Engineer: The target is the CS1 type fimbrial major subunit from Enterobacterales: MLSLDKHAIFPALLLAGAMSSGQAAPVDSADLDIILNVPEPTQYVRLPDSWAGRVNTMIFDRAQRRFFLPVALLTLRNDSGGFSATLETAPELAGQETSIPLTVSVCGKRLSTTGATGVLTPDAHRGVPFACPVEIRSSAVPENQPPGDYSGVIVMKFSATS

The starting minibinder is: SDEDFHPIFFILFLIKNGDKLKPFVFPVSPKDLKDEKAFEEELKRKFDENKEELDMDEEEFKKMKKRLIKMAKKAFRKIKEEEKQ

The predicted pose of the binder on its target:
Amino acid sequence: MLSLDKHAIFPALLLAGAMSSGQAAPVDSADLDIILNVPEPTQYVRLPDSWAGRVNTMIFDRAQRRFFLPVALLTLRNDSGGFSATLETAPELAGQETSIPLTVSVCGKRLSTTGATGVLTPDAHRGVPFACPVEIRSSAVPENQPPGDYSGVIVMKFSATS
Amino acid sequence: SDEDFHPIFFILFLIKNGDKLKPFVFPVSPKDLKDEKAFEEELKRKFDENKEELDMDEEEFKKMKKRLIKMAKKAFRKIKEEEKQ
């Protein structure tokens, strides 16, 4: 009666796990725990948690007559160096006749559409996640700003640097 | 070098609603960069889920959503073309 031979398959998985315990995490094994062994990426940018999955409202500063998002932190990691960032689109809220210009800053550095901006230097925080502010604010909005709908798309591109 | 790293893109939507200035931000994570159809469907879902918070007239909402999704799809195609080099 060898109908229980189906259960003999599982002992081999236990032996494989024991032999590989001191090595790199094997993500391609048949182990049900493969997801738990995925190594953290060595290069990434994570947007602020406060931005994920919801609408964020800009606040109007009455003294300056400017809109701004509350300051939030994004996380940068690059085991090999720093980061630069660019804007791929003009930073503005466009309306029918006029626009409201925007300024986008990361790690205290203003981004532009015409060139890369160093936002994390190569010798800072190598191999360690680093949190820095991301700021979006408008130019001063005059009292006679035309009413209506204004909207825009901002595309931020982050690139690793040595 | 930059050979081992692919640029990371974030697409953000900023919306003024009506005659009041209440800009909204919809960050799009890198995981939404798989393919254009899935990207568009995810954008539609995010806009629809947040429709009530945007407090817009139905026709204005549809017009704004269509325009912003078109702009985001154009940016997505540019990003994907750069990845194929």
């Amino acid at each position: 009666m060898l109908s229980l031979d189906k259960h003999a398959i599982f002992p081999a998985l236990l032996l494989a796990g024991a032999m590989s315990s001191g090595q790199a995490a094997p993500v391609d094994s048949a182990d049900l725990d493969i997801i738990l062994n995925v190594p953290e990426p060595t290069q990434y940018v994570r947007l602020p948690d406060s931005w994920a999955g919801r609408v964020n409202t800009m606040i109007f500063d009455r003294a300056q007559r400017r809109f701004f998002l509350p300051v939030a932190l994004l996380t940068l990691r690059n085991d090999s160096g720093g980061f630069s960032a660019t804007l791929e689109t003009a930073p503005e809220l466009a309306g029918q006749e006029t626009s409201i210009p925007l300024t986008v800053s990361v790690c205290g550095k203003r981004l532009s559409t015409t060139g890369a901006t160093g936002v994390l230097t190569p010798d800072a925080h190598r191999g360690v996640p680093f949190a820095c502010p991301v700021e979006i604010r408008s130019s001063a909005v005059p009292e006679n700003q035309p009413p209506g709908d204004y909207s825009g798309v901002i595309v931020m591109k982050f690139s690793a640097t040595s | 070098s930059d050979e081992d790293f692919h640029p990371i893109f974030f697409i953000l939507f900023l919306i003024k609603n009506g005659d009041k200035l209440k800009p909204f931000v919809f960050p799009v994570s890198p995981k939404d960069l798989k393919d254009e159809k899935a990207f568009e469907e995810e954008l539609k879902r995010k806009f629809d889920e947040n429709k009530e918070e945007l407090d817009m007239d139905e026709e204005e909402f549809k017009k704004m959503k269509k325009r912003l999704i078109k702009m985001a799809k154009k940016a997505f195609r540019k990003i994907k073309e750069e990845e194929k080099q």

Analyst: All structures and binding effects here are computed predictions, not experimental measurements.

Engineer: What happens to predicted binding when the binder carries L21F and V25G?

Analyst: It probably deteriorates, so the parent sequence stays. Both positions lie in the binder's second strand, and neither starts with a steady target contact. F21 settles against target M58, F67 and L93, while G25 only grazes target W51, A52 and G53. Glycine may loosen the strand, but this mutant cannot separate the two changes.

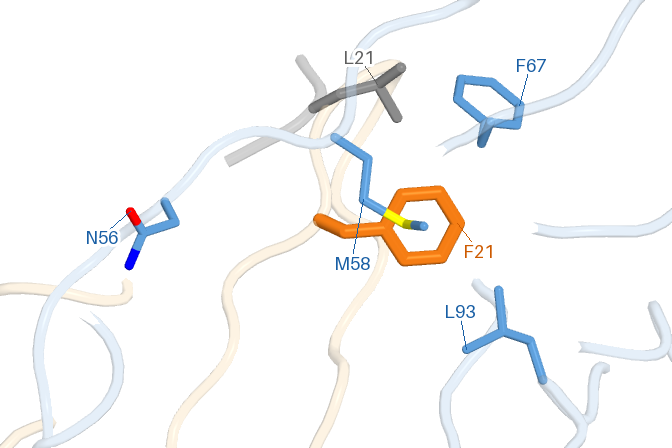
L21F near target N56, M58, F67 and L93, with the old binder laid onto the new pose, the old side chain gray, the new one orange and target residues blue. Here and below, any dashes link polar atoms that lie close in one sampled model; the discussion ignores those that don't recur across predictions.

Engineer: Sort I79V into one of three bins: stronger binder, weaker binder, or no change.

Analyst: No change is predicted, and I79 stays. In the binder's third helix, isoleucine brushes target V155, whereas the smaller valine rests against target E88 as the pose shifts. Binder F5 gains target Y44 and binder L68 loses target G152, perhaps an even trade.

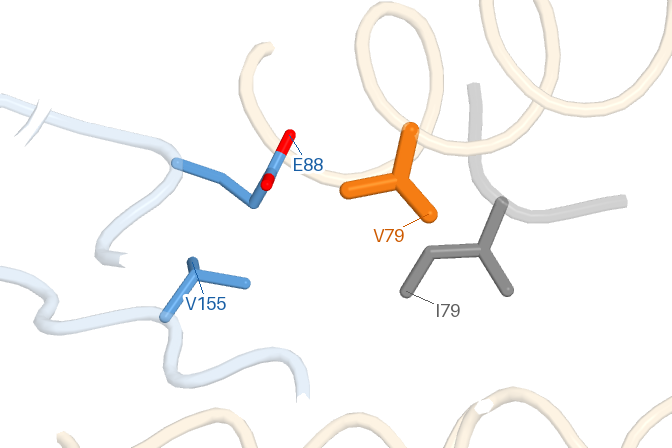
I79V beside target E88 and V155.

Engineer: Do L12D and M71W together make this a weaker binder?

Analyst: Yes, far weaker by prediction, so both are dropped. In the parent sequence, first-strand L12 lies against target W51 and forms a backbone hydrogen bond with target I154, while third-helix M71 touches target V153. The mutant cannot be placed reliably, so its contacts are unknown. A charge in a hydrophobic site could be costly, as could crowding by tryptophan.

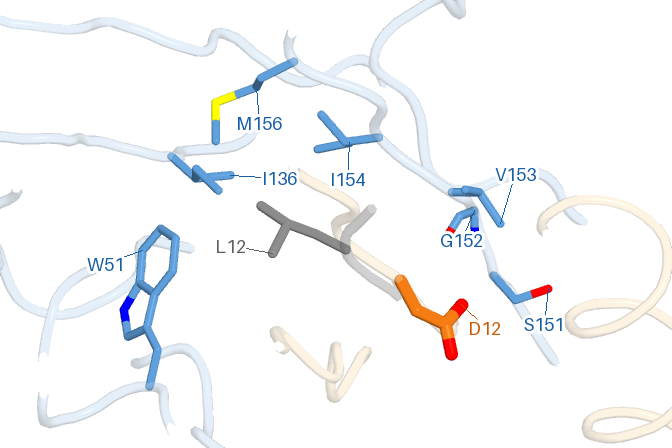
L12D laid onto the earlier pose, near target W51, I136, I154 and M156.

Engineer: Would I8T with E53L disrupt binding?

Analyst: No, modelled binding looks undisturbed, and neither is kept. First-strand I8 contacts target Y44 and V45 and pairs its backbone with target F158. T8 gives those up and merely skims target V155, M156 and K157. In the second helix, binder position 53 meets target V55 as either residue. New contacts elsewhere, including a backbone hydrogen bond from binder F5 to target A160, may compensate.

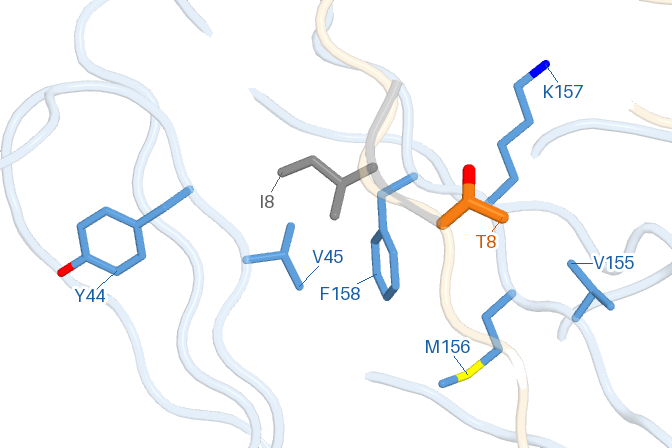
I8T among target Y44, V45 and V155 through F158.

Engineer: Tell me what F9Y with L12P does to affinity.

Analyst: The pair lowers predicted affinity and is discarded. Binder position 9, in the first strand, leaves target K157 for V45, L47 and F158, with hydrogen bonds to the backbones of target V45 and M156. Binder P12 loses leucine's hold on target W51 and I154, and scarcely reaches G152 and V153. Proline has neither leucine's reach nor a backbone NH for strand pairing, which makes it a suspect, though it isn't isolated here.

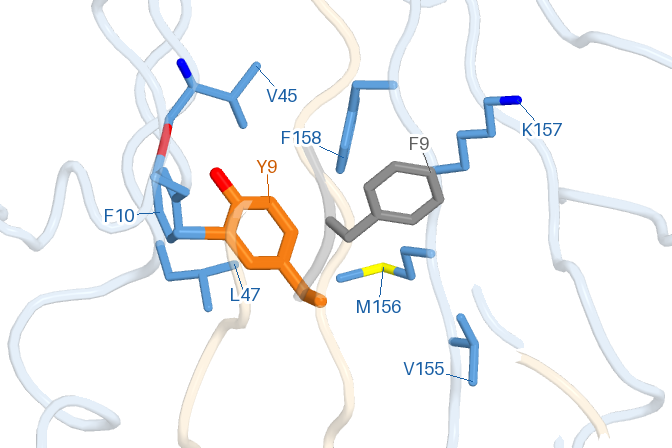
F9Y near target V45, L47, M156, K157 and F158.

Engineer: What happens to affinity when L12T alone is introduced?

Analyst: Computed affinity falls, so L12 stays. The contact with target W51 and the backbone bond to target I154 both disappear, and threonine finds no lasting partner. The pose shifts, bringing binder I11 against target I136. Threonine generally suits strands, so the likely problem is the loss of a larger hydrophobic side chain, which also fits the aspartate and proline mutants.

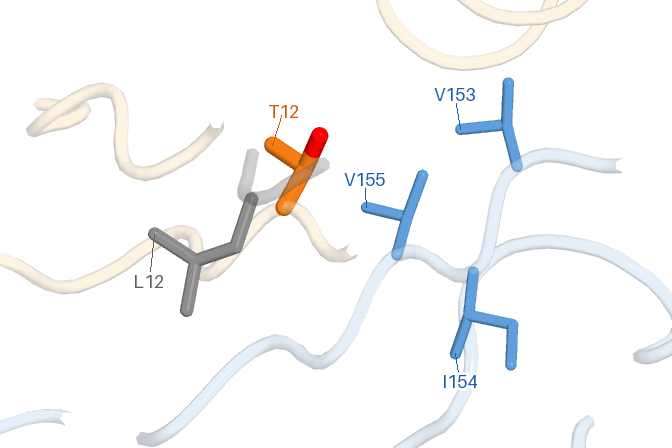
L12T near target V153, I154 and V155, with the old binder laid onto the new pose.

Engineer: How does binding fare when the binder carries L12S and R67E?

Analyst: It probably deteriorates sharply, and neither change survives. Small, polar serine replaces the leucine that meets target W51. Glutamate reverses the charge of third-helix R67, which hydrogen bonds to target S151. No trustworthy pose emerges to show new contacts. Losing leucine plausibly hurts again, but the share due to R67E is unknown.

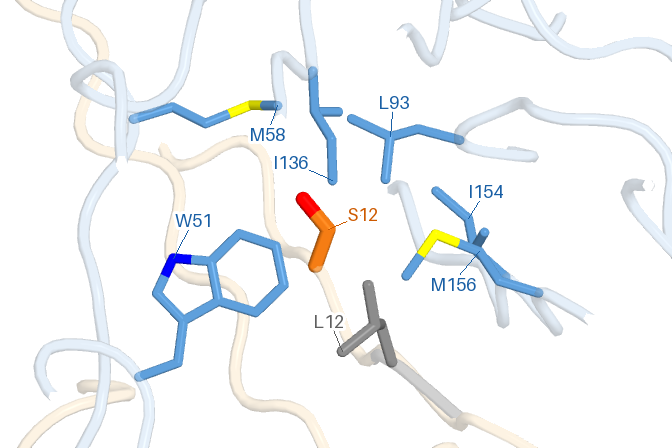
L12S laid onto the earlier pose, near target W51, M58, I154 and M156.

Engineer: Where do F9Y and L14F together belong: stronger binder, weaker binder, or no change?

Analyst: Stronger binder, as modelled, and this becomes the parent sequence. Y9 again trades target K157 for V45, L47 and F158, hydrogen bonding to the V45 and M156 backbones. First-strand L14 touches target I154 and pairs with target G152, while F14 lies against target D149 instead. Binder L54 also gains target V55. Y9 takes up contacts previously made by binder F10, suggesting that the strand slips in this model. Neither change can claim the credit alone.

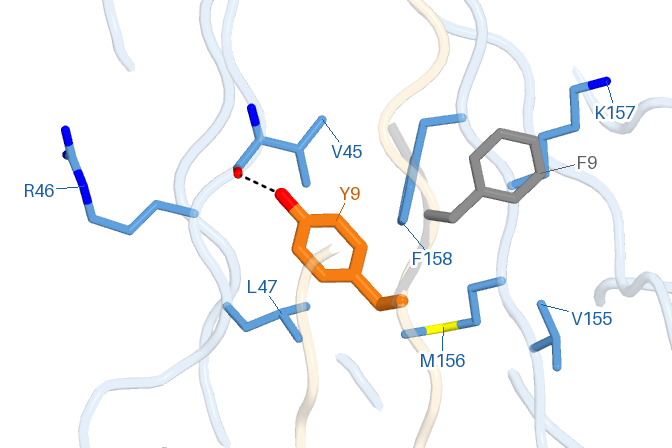
F9Y beside target V45, R46, L47 and V155 through F158.

Engineer: Does P23M make this a weaker binder?

Analyst: No, a far stronger one in the prediction, and it becomes the parent sequence. Second-strand P23 rests on target N56 and L69. Methionine keeps L69, reaches target W51 and forms a backbone hydrogen bond with N56. The likely explanation is that it supplies both the backbone NH that proline lacks and a long, flexible hydrophobic side chain. Binder I8, F14 and K22 also gain target F83, L102 and T57 respectively, although the third helix sheds some contacts.

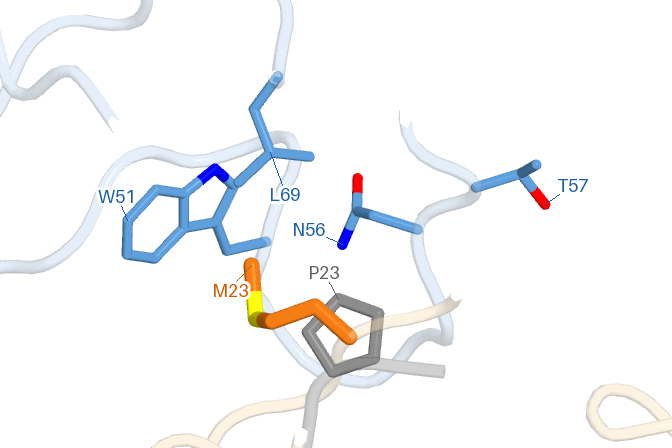
P23M among target W51, N56, T57 and L69.

Engineer: Would K16P disrupt binding?

Analyst: No, predicted binding looks undisturbed, and K16 stays. This first-strand lysine leans on target F67 and Y150 and pairs with the Y150 backbone. Proline loses that bond and F67 but sits against target D149, Y150 and S151. This end of the strand seems tolerant, perhaps helped by gains such as binder F14 meeting target G152.

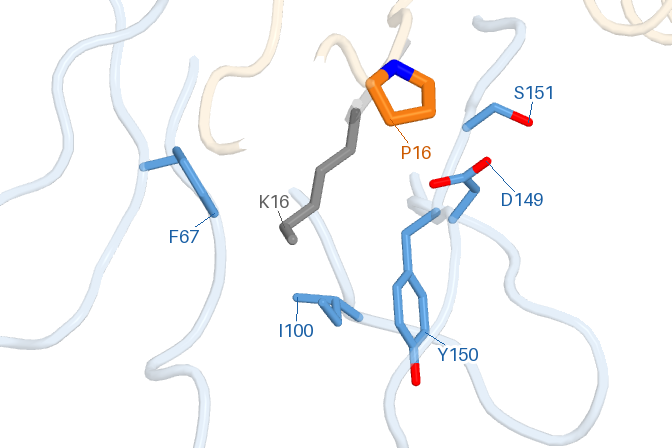
K16P near target F67, D149, Y150 and S151.

Engineer: Tell me what the reversal Y9F does to affinity.

Analyst: It leaves computed affinity essentially unchanged, so Y9 remains. In the current parent sequence, Y9 lies against target K157, and phenylalanine does the same. The hydroxyl appears dispensable here. That points toward L14F as the source of the earlier paired gain, although P23M has since altered the background.

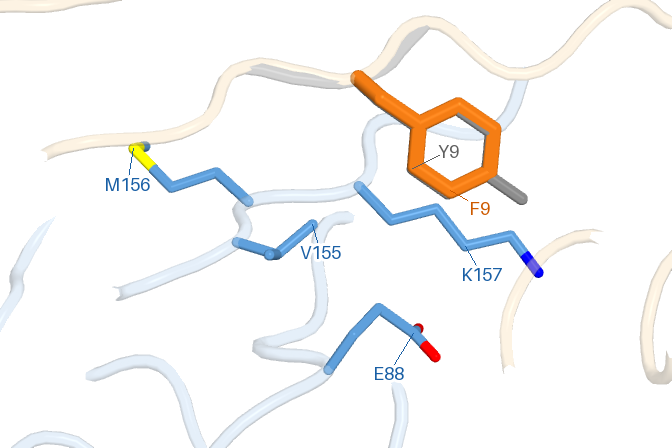
Y9F beside target E88, V155, M156 and K157.

Engineer: What happens to affinity when L21F is introduced by itself?

Analyst: Modelled affinity holds steady, and L21 stays. Leucine now touches target M58, F67 and L93 and shares a backbone hydrogen bond with M58. Phenylalanine preserves all of this, so its extra bulk seems to add little. That casts suspicion on V25G in the first mutant, though the parent sequence there is different.

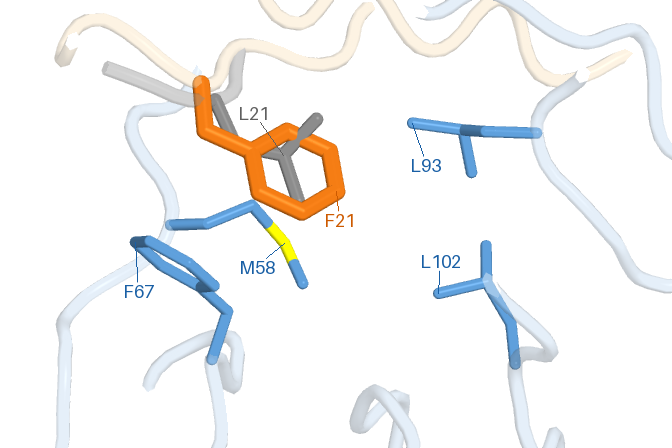
L21F among target M58, F67, L93 and L102.

Engineer: What happens to binding when the binder carries I8V?

Analyst: It probably stays level, and I8 is retained. The shorter valine keeps the backbone bond to target F158 but lets go of target Y44, V45 and F83. Together with the threonine mutant, this suggests that isoleucine's packing here is not essential.

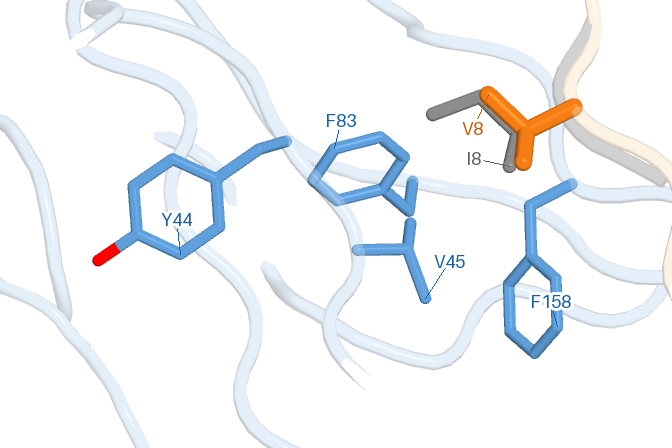
I8V near target Y44, V45, F83 and F158.

Engineer: Which bin takes D19N with K20N: stronger, weaker, or no change?

Analyst: No change is expected, and neither is adopted. Binder loop position 19 only grazes target F67 as either residue. Second-strand K20 has no consistent partner, and N20 just brushes target T57. Both sit at the margin of the interface, which may explain why removing their charges matters little.

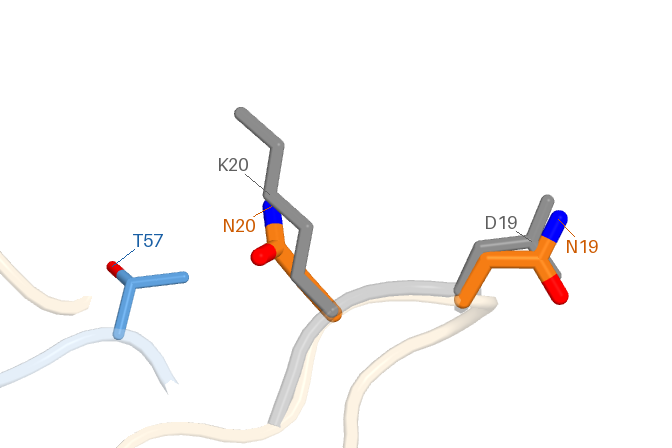
D19N and K20N near target T57.

Engineer: Does K16A make this a weaker binder?

Analyst: No, predicted binding is about the same, and the parent sequence stands. Alanine loses target F67 but keeps both the packing and the backbone bond with target Y150, while binder F14 gains target G152. As with proline, the inference is that lysine's length and charge contribute little.

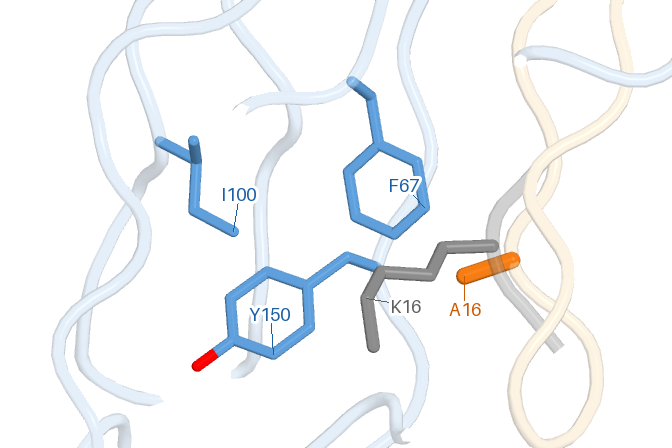
K16A beside target F67, I100 and Y150.

Engineer: Which design is best overall?

Analyst: The one carrying F9Y, L14F and P23M, which has a confidently modelled interface and is predicted to bind far better than the start: SDEDFHPIYFILFFIKNGDKLKMFVFPVSPKDLKDEKAFEEELKRKFDENKEELDMDEEEFKKMKKRLIKMAKKAFRKIKEEEKQ

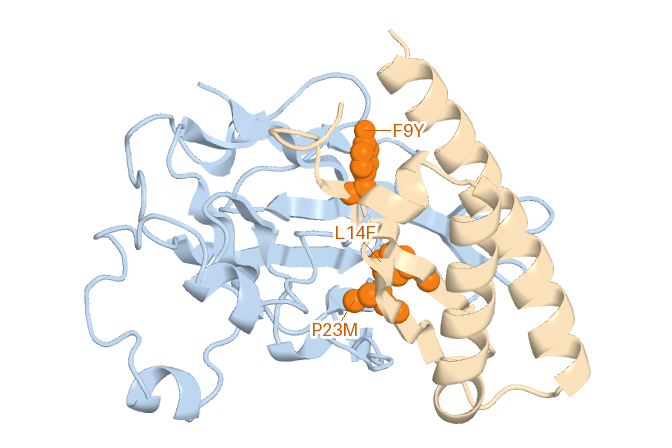
The final complex, with the target pale blue, the binder pale orange and the side chains of F9Y, L14F and P23M as orange spheres.

Engineer: What does this target want from a binder?

Analyst: The predictions favor two strands that pair with the target's backbone and cover its hydrophobic surface. In the first, binder I8, F10, L12, F14 and K16 hydrogen bond to target F158, M156, I154, G152 and Y150 respectively. The middle of that strand carries large hydrophobic side chains: F10 against target V45, L47 and F158, L12 against target W51 and M156, and F14, in the final model, among target M58, L93, L102, I136 and I154. The case for F10 rests on contacts alone.

In the second strand, the predictions favor leucine or phenylalanine at binder position 21, pairing with target M58, and methionine at 23, pairing with target N56 while reaching W51 and L69. Binder V25 covers target L47 and W51, and the helices add contacts around target V55, S151 and V153.

Binder positions 8, 9, 16, 19 and 20 show some tolerance. The predictions argue against small or polar replacements for L12, against proline at 23 and probably at 12, and, less certainly, against glycine at 25.